# Editing a minibinder against XisI

A tyrosine on a helix of the bacterial protein XisI was the landmark of the target site, with much of a 67-residue minibinder's last helix lying against it. The structures, and the effect of every edit, were computed rather than measured.

Target sequence: MDKLLKYKTLVKEVLASYARQGAVEPDSKEHLETQLLFDDTNLHYQVLRIGWQGIQNTFSVIFHIDIKDGKIWVQRNISDYDIIGDLEAKGIPKEDIVLAFYSPKMRPYTGYAEA

Starting binder: MFSEEEREEIKKLVKENPSALKEFLKEFGITEELAEEFLEEFVDRLEEKTPDSKIALNVIKRIIEDA

Predicted structure:
């Protein structure tokens, strides 16, 4: 399988799995939904949480992942879900994962790729 | 979310190694000189940026080890 096609598939699978587990029932009193925004052309993949909890408006990017230069760039993860562990369990090696929410200066300390 | 034990471990590492963590603290707007005063604030900001405590602790420990 082509490496890019493999990584696109795995990233979408992991993010979609997260979204299914966190989905709000249609008749719930909470008016929040989880949206998947997958751009297979430009290789940007997001999970968003959008809506209302009473008078509180929510518009939040939970995950943002890019595929760039043959690697998975985790730009944002504000959840406690171990998305990175899931990517590794799917066979993506640490040298192909960049924790992009750390600065380039701090990335050598993550144990993942720098770039 | 960091557990109470993890939060205390992070605060201890910062208290014991402020010089080694100087550049890391600075990325969160905290100077080495004020690190002890702002320990709770640092841990809150770190948790917001990296909710995975294992990764956050590993980064801190490796910075200290490299010093």
């Amino acid at each position: 399988m082509d490496k890019l096609l493999k990584y696109k598939t795995l990233v979408k699978e992991v993010l979609a799995s997260y979204a299914r587990q966190g989905a709000v029932e249609p008749d719930s009193k909470e008016h929040l939904e989880t949206q998947l925004l997958f751009d297979d052309t430009n290789l940007h993949y997001q999970v968003l949480r959008i809506g209302w909890q009473g008078i509180q408006n929510t518009f939040s990017v939970i995950f943002h992942i890019d595929i760039k230069d043959g690697k998975i760039w985790v730009q944002r993860n504000i959840s406690d879900y171990d998305i990175i562990g899931d990517l590794e369990a799917k066979g993506i090696p640490k040298e192909d994962i960049v924790l992009a929410f750390y600065s380039p200066k701090m990335r050598p300390y993550t144990g993942y790729a720098e770039a | 979310m960091f557990s109470e034990e993890e939060r205390e471990e992070i605060k201890k590492l910062v208290k014991e190694n402020p010089s080694a963590l100087k550049e890391f603290l600075k990325e969160f707007g905290i100077t080495e000189e004020l690190a002890e005063e702002f320990l709770e604030e640092f841990v809150d900001r770190l948790e917001e940026k990296t909710p995975d405590s294992k990764i956050a602790l590993n980064v801190i420990k490796r910075i200290i080890e490299d010093a």

In the starting model, binder helix 4 laid V59, R62, I63 and D66 against that tyrosine, target Y109. Binder helix 2 met target Y102, S103, K105 and M106, while the loop after helix 3 reached target N77 to S79 and F101. Below, residues belong to the binder unless marked as the target's.

Step 1. When T31E/K49Q/T50N was modeled, the complex was stabilized. In the loop, N50 traded threonine's hydrogen bond to target Y102 for one to the backbone of target N77. Q49, ending helix 3, rested on target F101 and bonded to its backbone, where lysine had only grazed it. Loop position 31 made no lasting contact either way. The new bonds may explain the gain, though no edit was isolated. All three were carried forward.

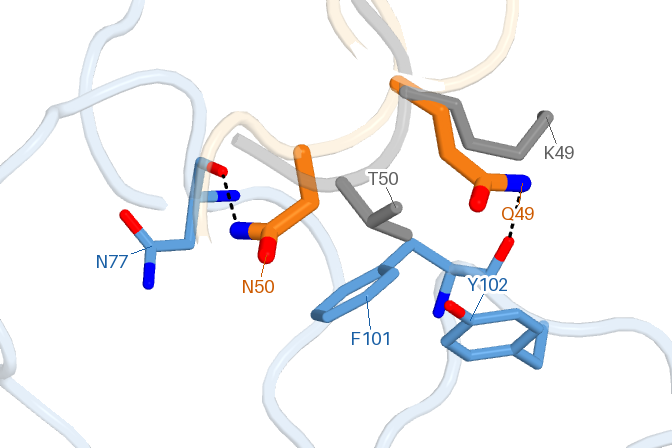
T50N and K49Q, with old side chains in gray, new ones in orange, and target N77, F101 and Y102 in blue. In every panel, a dashed line is a polar contact in that particular model; some don't hold up in repeat predictions, and the text doesn't count them.

Step 2. E23D/N58R was worth a look, because it improved predicted binding. On helix 2, the shorter D23 kept the salt bridge to target K105 and nestled against it. On helix 4, N58 had merely brushed target Y109, whereas the longer arginine hydrogen-bonded to the backbone of target T110. Q49 lost its backbone bond. Either edit may have helped, and both were kept.

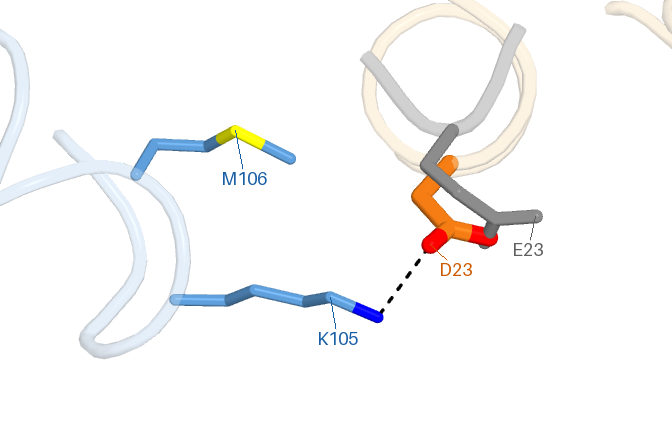
E23D beside target K105 and M106.

Step 3. When we introduced D23V, we saw much looser predicted binding. Valine touched target M106 but gave up the salt bridge to target K105, suggesting that a nonpolar contact could not replace the charge pair. D23 stayed.

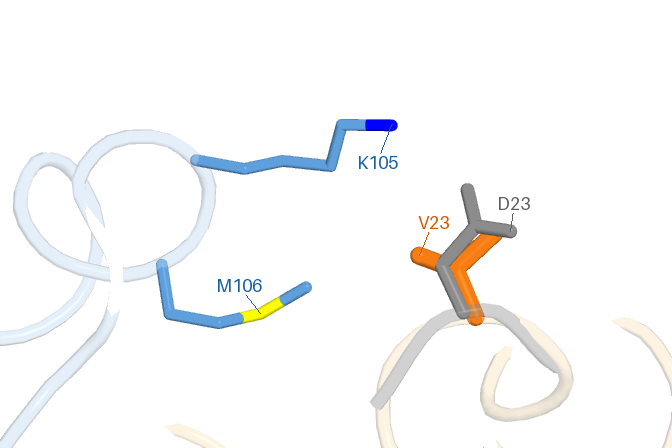
D23V beside target K105 and M106.

Step 4. When D23Q/E27R/I63N was modeled, the complex was greatly destabilized. The binder could not be placed reliably, so only the old contacts offered clues. D23 had paired with target K105, E27 on helix 2 had hydrogen-bonded to target S103, and I63 had covered target M106 and Y109. Losing acids near a lysine and making a nonpolar contact polar could both have hurt. The edits were dropped.

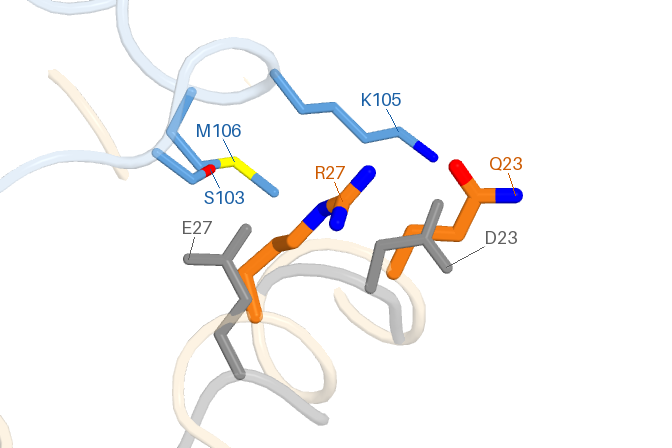
E27R and D23Q laid onto the earlier pose, with target S103, K105 and M106.

Step 5. M1G merited a look, because it improved predicted binding. The binder's first residue kept its backbone hydrogen bond to target D80, while methionine's side-chain contact there disappeared. That side chain was apparently dispensable, though the contacts did not explain the gain. G1 joined the best design so far.

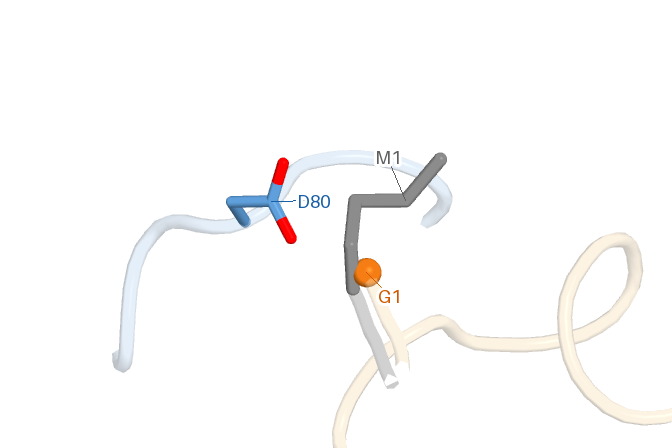
M1G beside target D80.

Step 6. Introducing F24L/A56W gave much looser predicted binding, with no dependable pose. F24 on helix 2 had sat against target Y102 and M106, and A56 on helix 4 had just reached target Y102. Leucine may have covered too little, or tryptophan may have crowded the interface. Neither was kept.

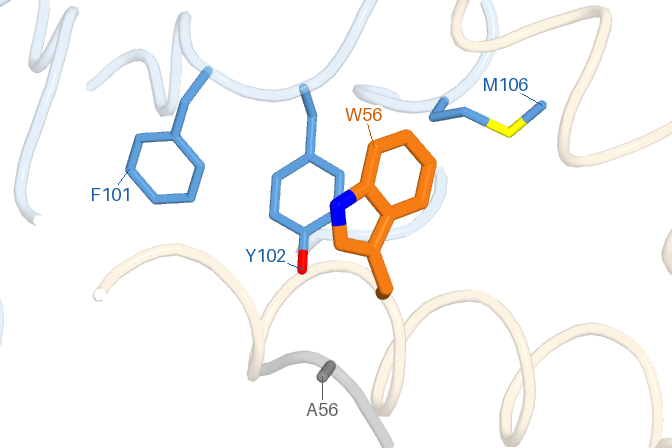
A56W laid onto the earlier pose, with target F101, Y102 and M106.

Step 7. When P51V was modeled, the complex was strongly destabilized. The loop proline had lain along target I78, S79 and D80. Valine lost the first of these, and neighboring N50 switched its bond from target N77 to target Y102. Proline's rigid ring probably held the loop in shape, and it was retained.

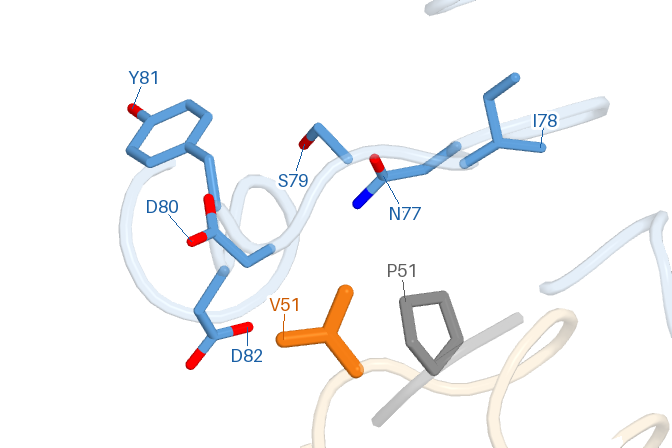
P51V beside target N77 through D82.

Step 8. E48Q/N50A/A56I was worth examining, because it severely impaired predicted binding. Alanine could not make N50's bond to target N77. I56 pressed on target Y102 while F24 lost that contact, which hinted at crowding, and Q49 and P51 also lost contacts. Position 48 on helix 3 remained marginal to the interface. All three edits were discarded.

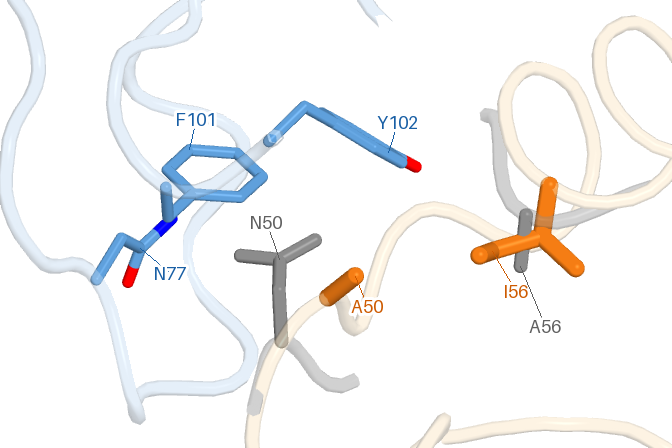
N50A and A56I with target N77, F101 and Y102.

Step 9. When we introduced F24D, predicted binding became far looser, and the binder's placement was uncertain. A small, charged side chain had replaced the ring lying against target Y102 and M106, so this patch probably needed hydrophobic cover. F24 stayed.

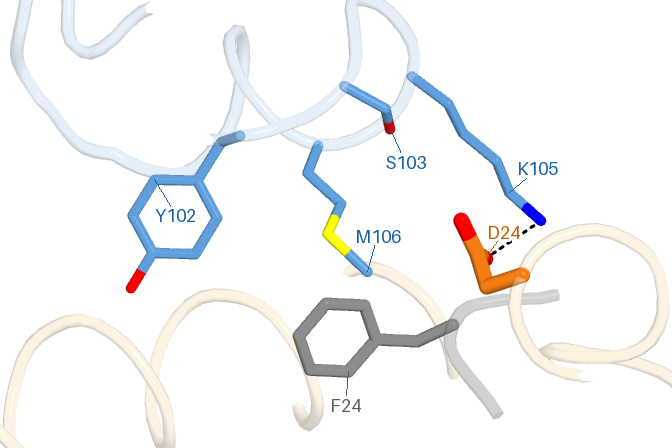
F24D with target Y102, S103, K105 and M106.

Step 10. When E27K/Q49K/R58N was modeled, the complex was greatly destabilized, and no trustworthy arrangement emerged. The edits removed the side chains that had engaged target S103, F101 and T110, respectively. K27 might also have been repelled by target K105, but the causes could not be separated. None was kept.

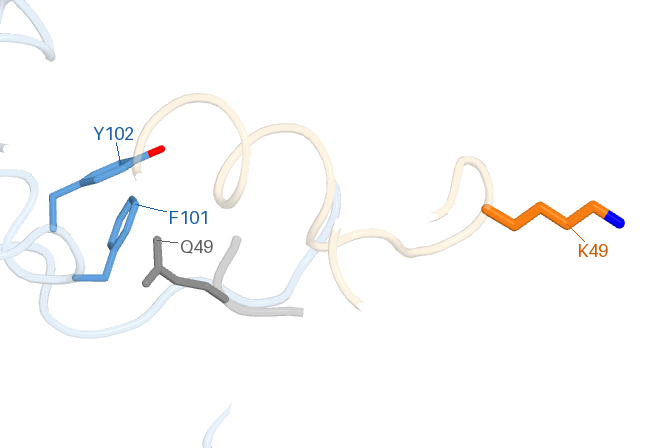
Q49K laid onto the earlier pose, with target F101 and Y102.

Step 11. D23I/I63F deserved a look, because it sharply impaired predicted binding, leaving the pose unresolved. As in step 3, losing the salt bridge to target K105 could have been enough. Whether phenylalanine could replace I63 against target M106 and Y109 therefore remained open. Both edits were dropped.

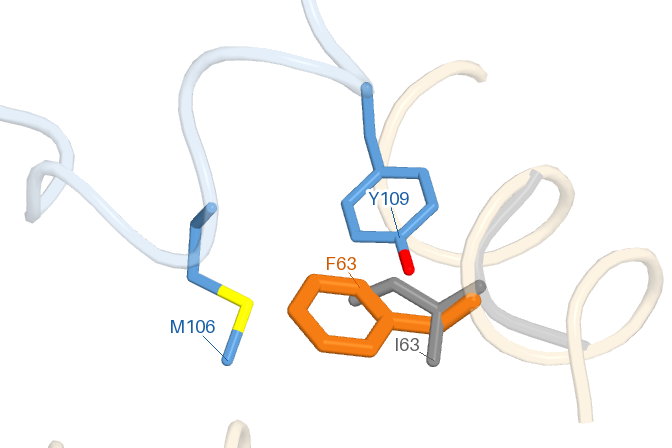
I63F laid onto the earlier pose, with target M106 and Y109.

Step 12. Introducing N50Q/R58N produced much looser predicted binding. Q50 still touched target F101 but lost the bond to target N77, and N58 lost the bond to target T110. P51 and I63 also shed contacts. Both replacements were polar, which suggested that side-chain length mattered for meeting the target's backbone. N50 and R58 stayed.

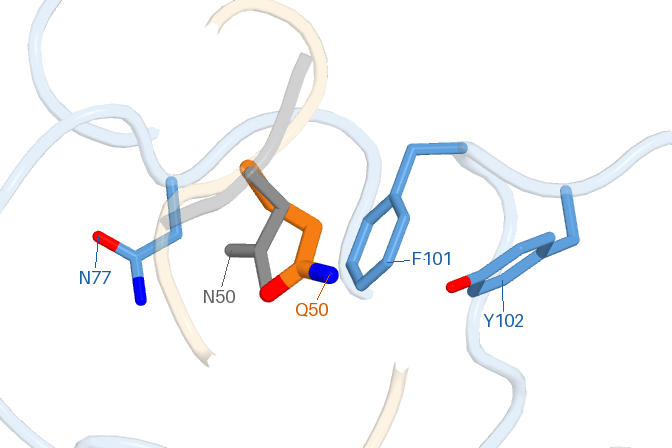
N50Q with target N77, F101 and Y102.

Step 13. When N50Y/R62Q/I63K was modeled, the complex was heavily destabilized, and its geometry was too uncertain to read. Tyrosine may have been too bulky for N50's place by target N77, while the other edits altered side chains lying on target Y109, with lysine bringing charge to a nonpolar contact. The set was rejected.

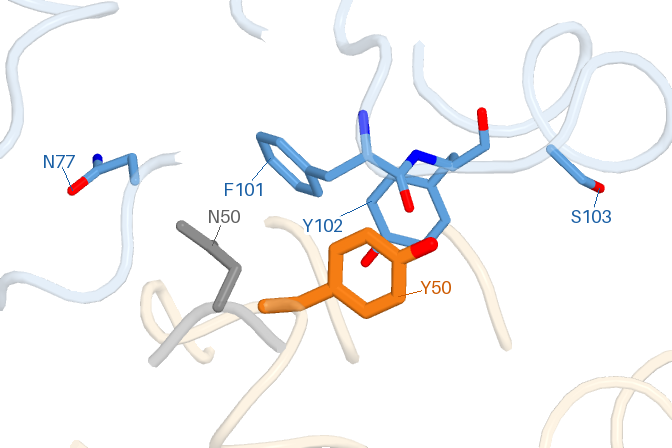
N50Y laid onto the earlier pose, with target N77, F101, Y102 and S103.

Step 14. N50G/P51S was worth a look, because it impaired predicted binding, though less than the other losing loop edits. G50 lost the bond to target N77. S51 left proline's partners for target F101 and Y102, hydrogen-bonding to the latter, and Q49 regained its bond to the backbone of target F101. A more flexible loop may have compensated in part, but neither edit was kept.

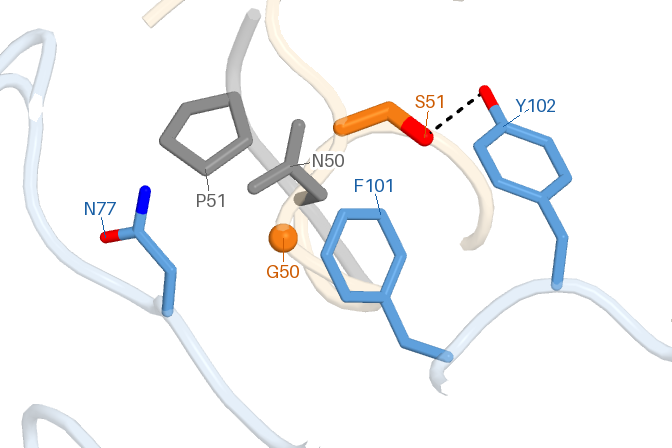
P51S and N50G with target N77, F101 and Y102, the old binder laid onto the new pose.

Step 15. When we introduced D23Q/R62W, we saw far looser predicted binding and no reliable placement. Neutral glutamine could not form a salt bridge with target K105, so any effect of tryptophan beside target Y109 was obscured. The best design so far was unchanged.

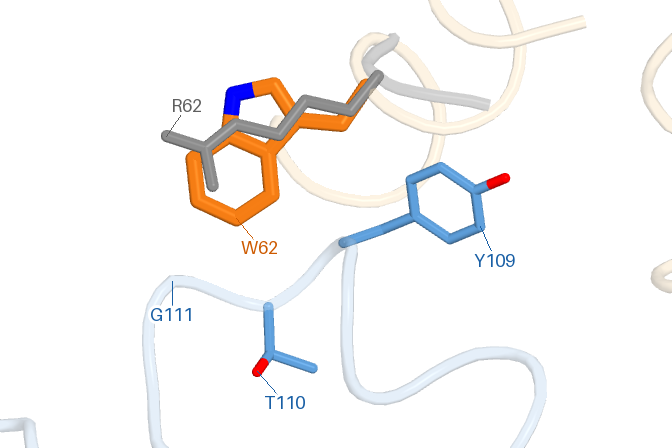
R62W laid onto the earlier pose, with target Y109, T110 and G111.

Step 16. When D23V/F24L/E27Y was modeled, the complex was greatly destabilized, with no convincing pose. Helix 2 lost both interface acids and the ring that had met target Y102 and M106. D23V had been very costly alone, so the others' share was unknown. All were dropped.

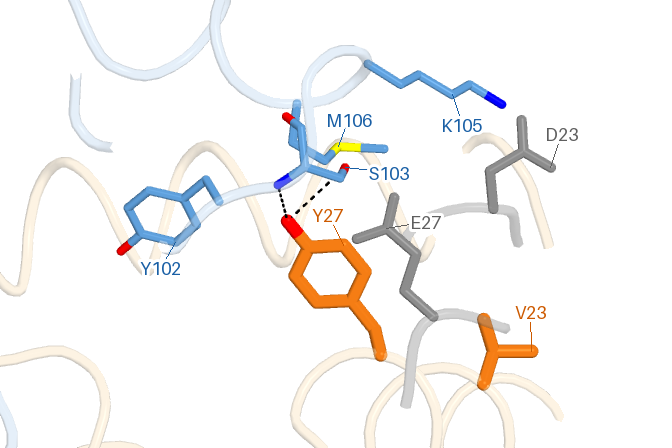
E27Y and D23V with target Y102, S103, K105 and M106.

Step 17. D66I merited attention, because it severely impaired predicted binding. Isoleucine still leaned on target Y109 but could not hydrogen-bond to it, suggesting that the tyrosine needed a polar partner here. Farther away, Q49, N50 and P51 lost contacts too, including the bond to target N77. D66 was retained.

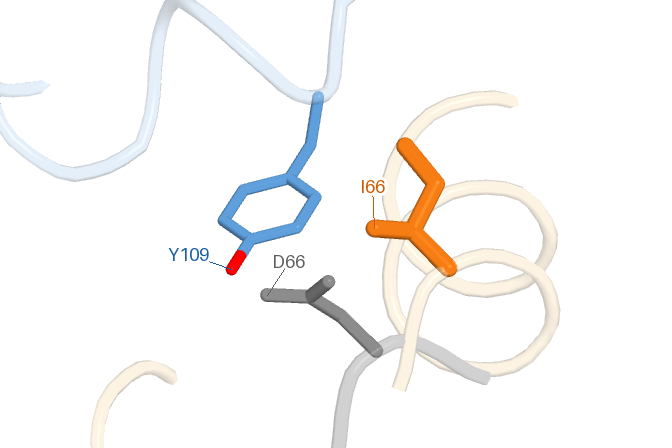
D66I beside target Y109.

Step 18. Introducing Q49N gave much looser predicted binding. Shorter by one methylene, asparagine scarcely reached target F101. N50 switched its bond from target N77 to target Y102, and P51 came away from target I78 and S79. Glutamine's reach probably helped seat the loop, and Q49 stayed.

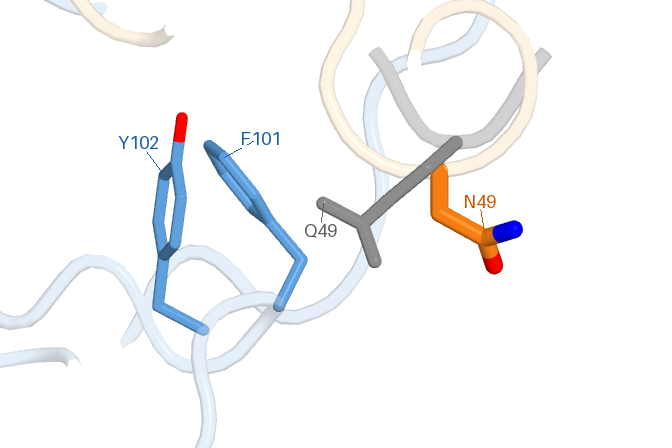
Q49N with target F101 and Y102.

Step 19. When E27N/I63T was modeled, the complex was strongly destabilized, and the binder's position was left in doubt. Asparagine may have fallen short of target S103, and threonine offered less nonpolar surface to target M106 and Y109. Neither edit was tested alone, and neither was kept.

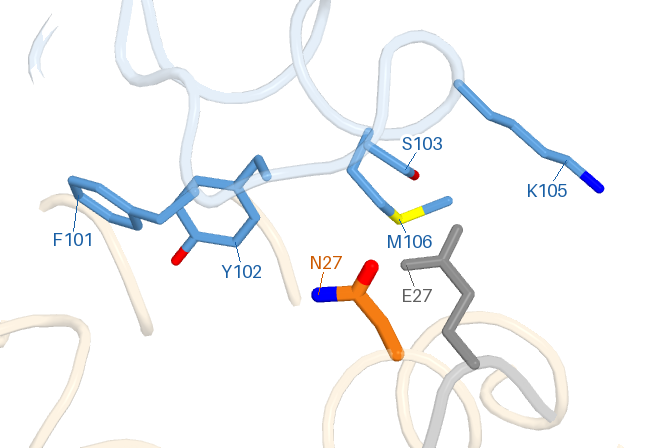
E27N with target F101, Y102, S103, K105 and M106.

The best design overall came from step 5. It carried M1G/E23D/T31E/K49Q/T50N/N58R and was predicted to bind far better than the start.

Final binder: GFSEEEREEIKKLVKENPSALKDFLKEFGIEEELAEEFLEEFVDRLEEQNPDSKIALRVIKRIIEDA

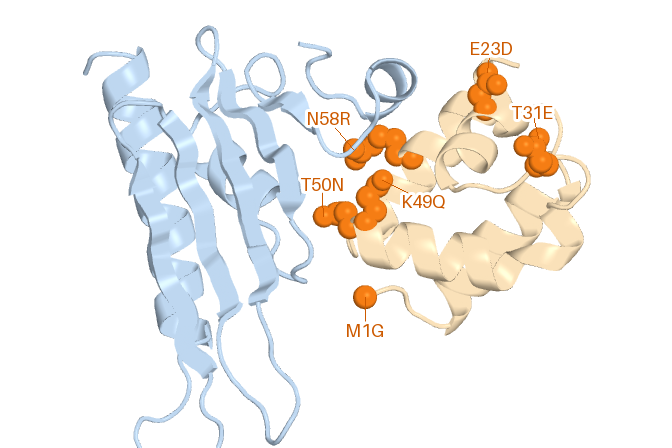
The whole final complex, with the target in pale blue, the binder in pale orange and side chains that differ from the start as orange spheres.

Against this target, the predictions favored a hydrophobic center edged with well-placed polar groups. The center consisted of aromatic F24 on target Y102 and M106, with aliphatic I55, V59 and I63 spread across target L99, Y102, M106 and Y109. Positions 55 and 59 were never edited, and position 63 only alongside others.

At the edges, single edits supported an acid at 23 for target K105, aspartate at 66 for target Y109, glutamine at 49 for target F101, proline at 51 along target I78 to D80, and glycine at 1. Combined edits gave less direct support to E27 for target S103, R62 for target Y109, and N50 and R58 for the backbone of target N77 and T110, respectively. The predictions disfavored removing helix 2's interface acids, putting charge in the hydrophobic center, and changing side-chain length or rigidity at positions 49 to 51, with added bulk at 56 a possible further liability.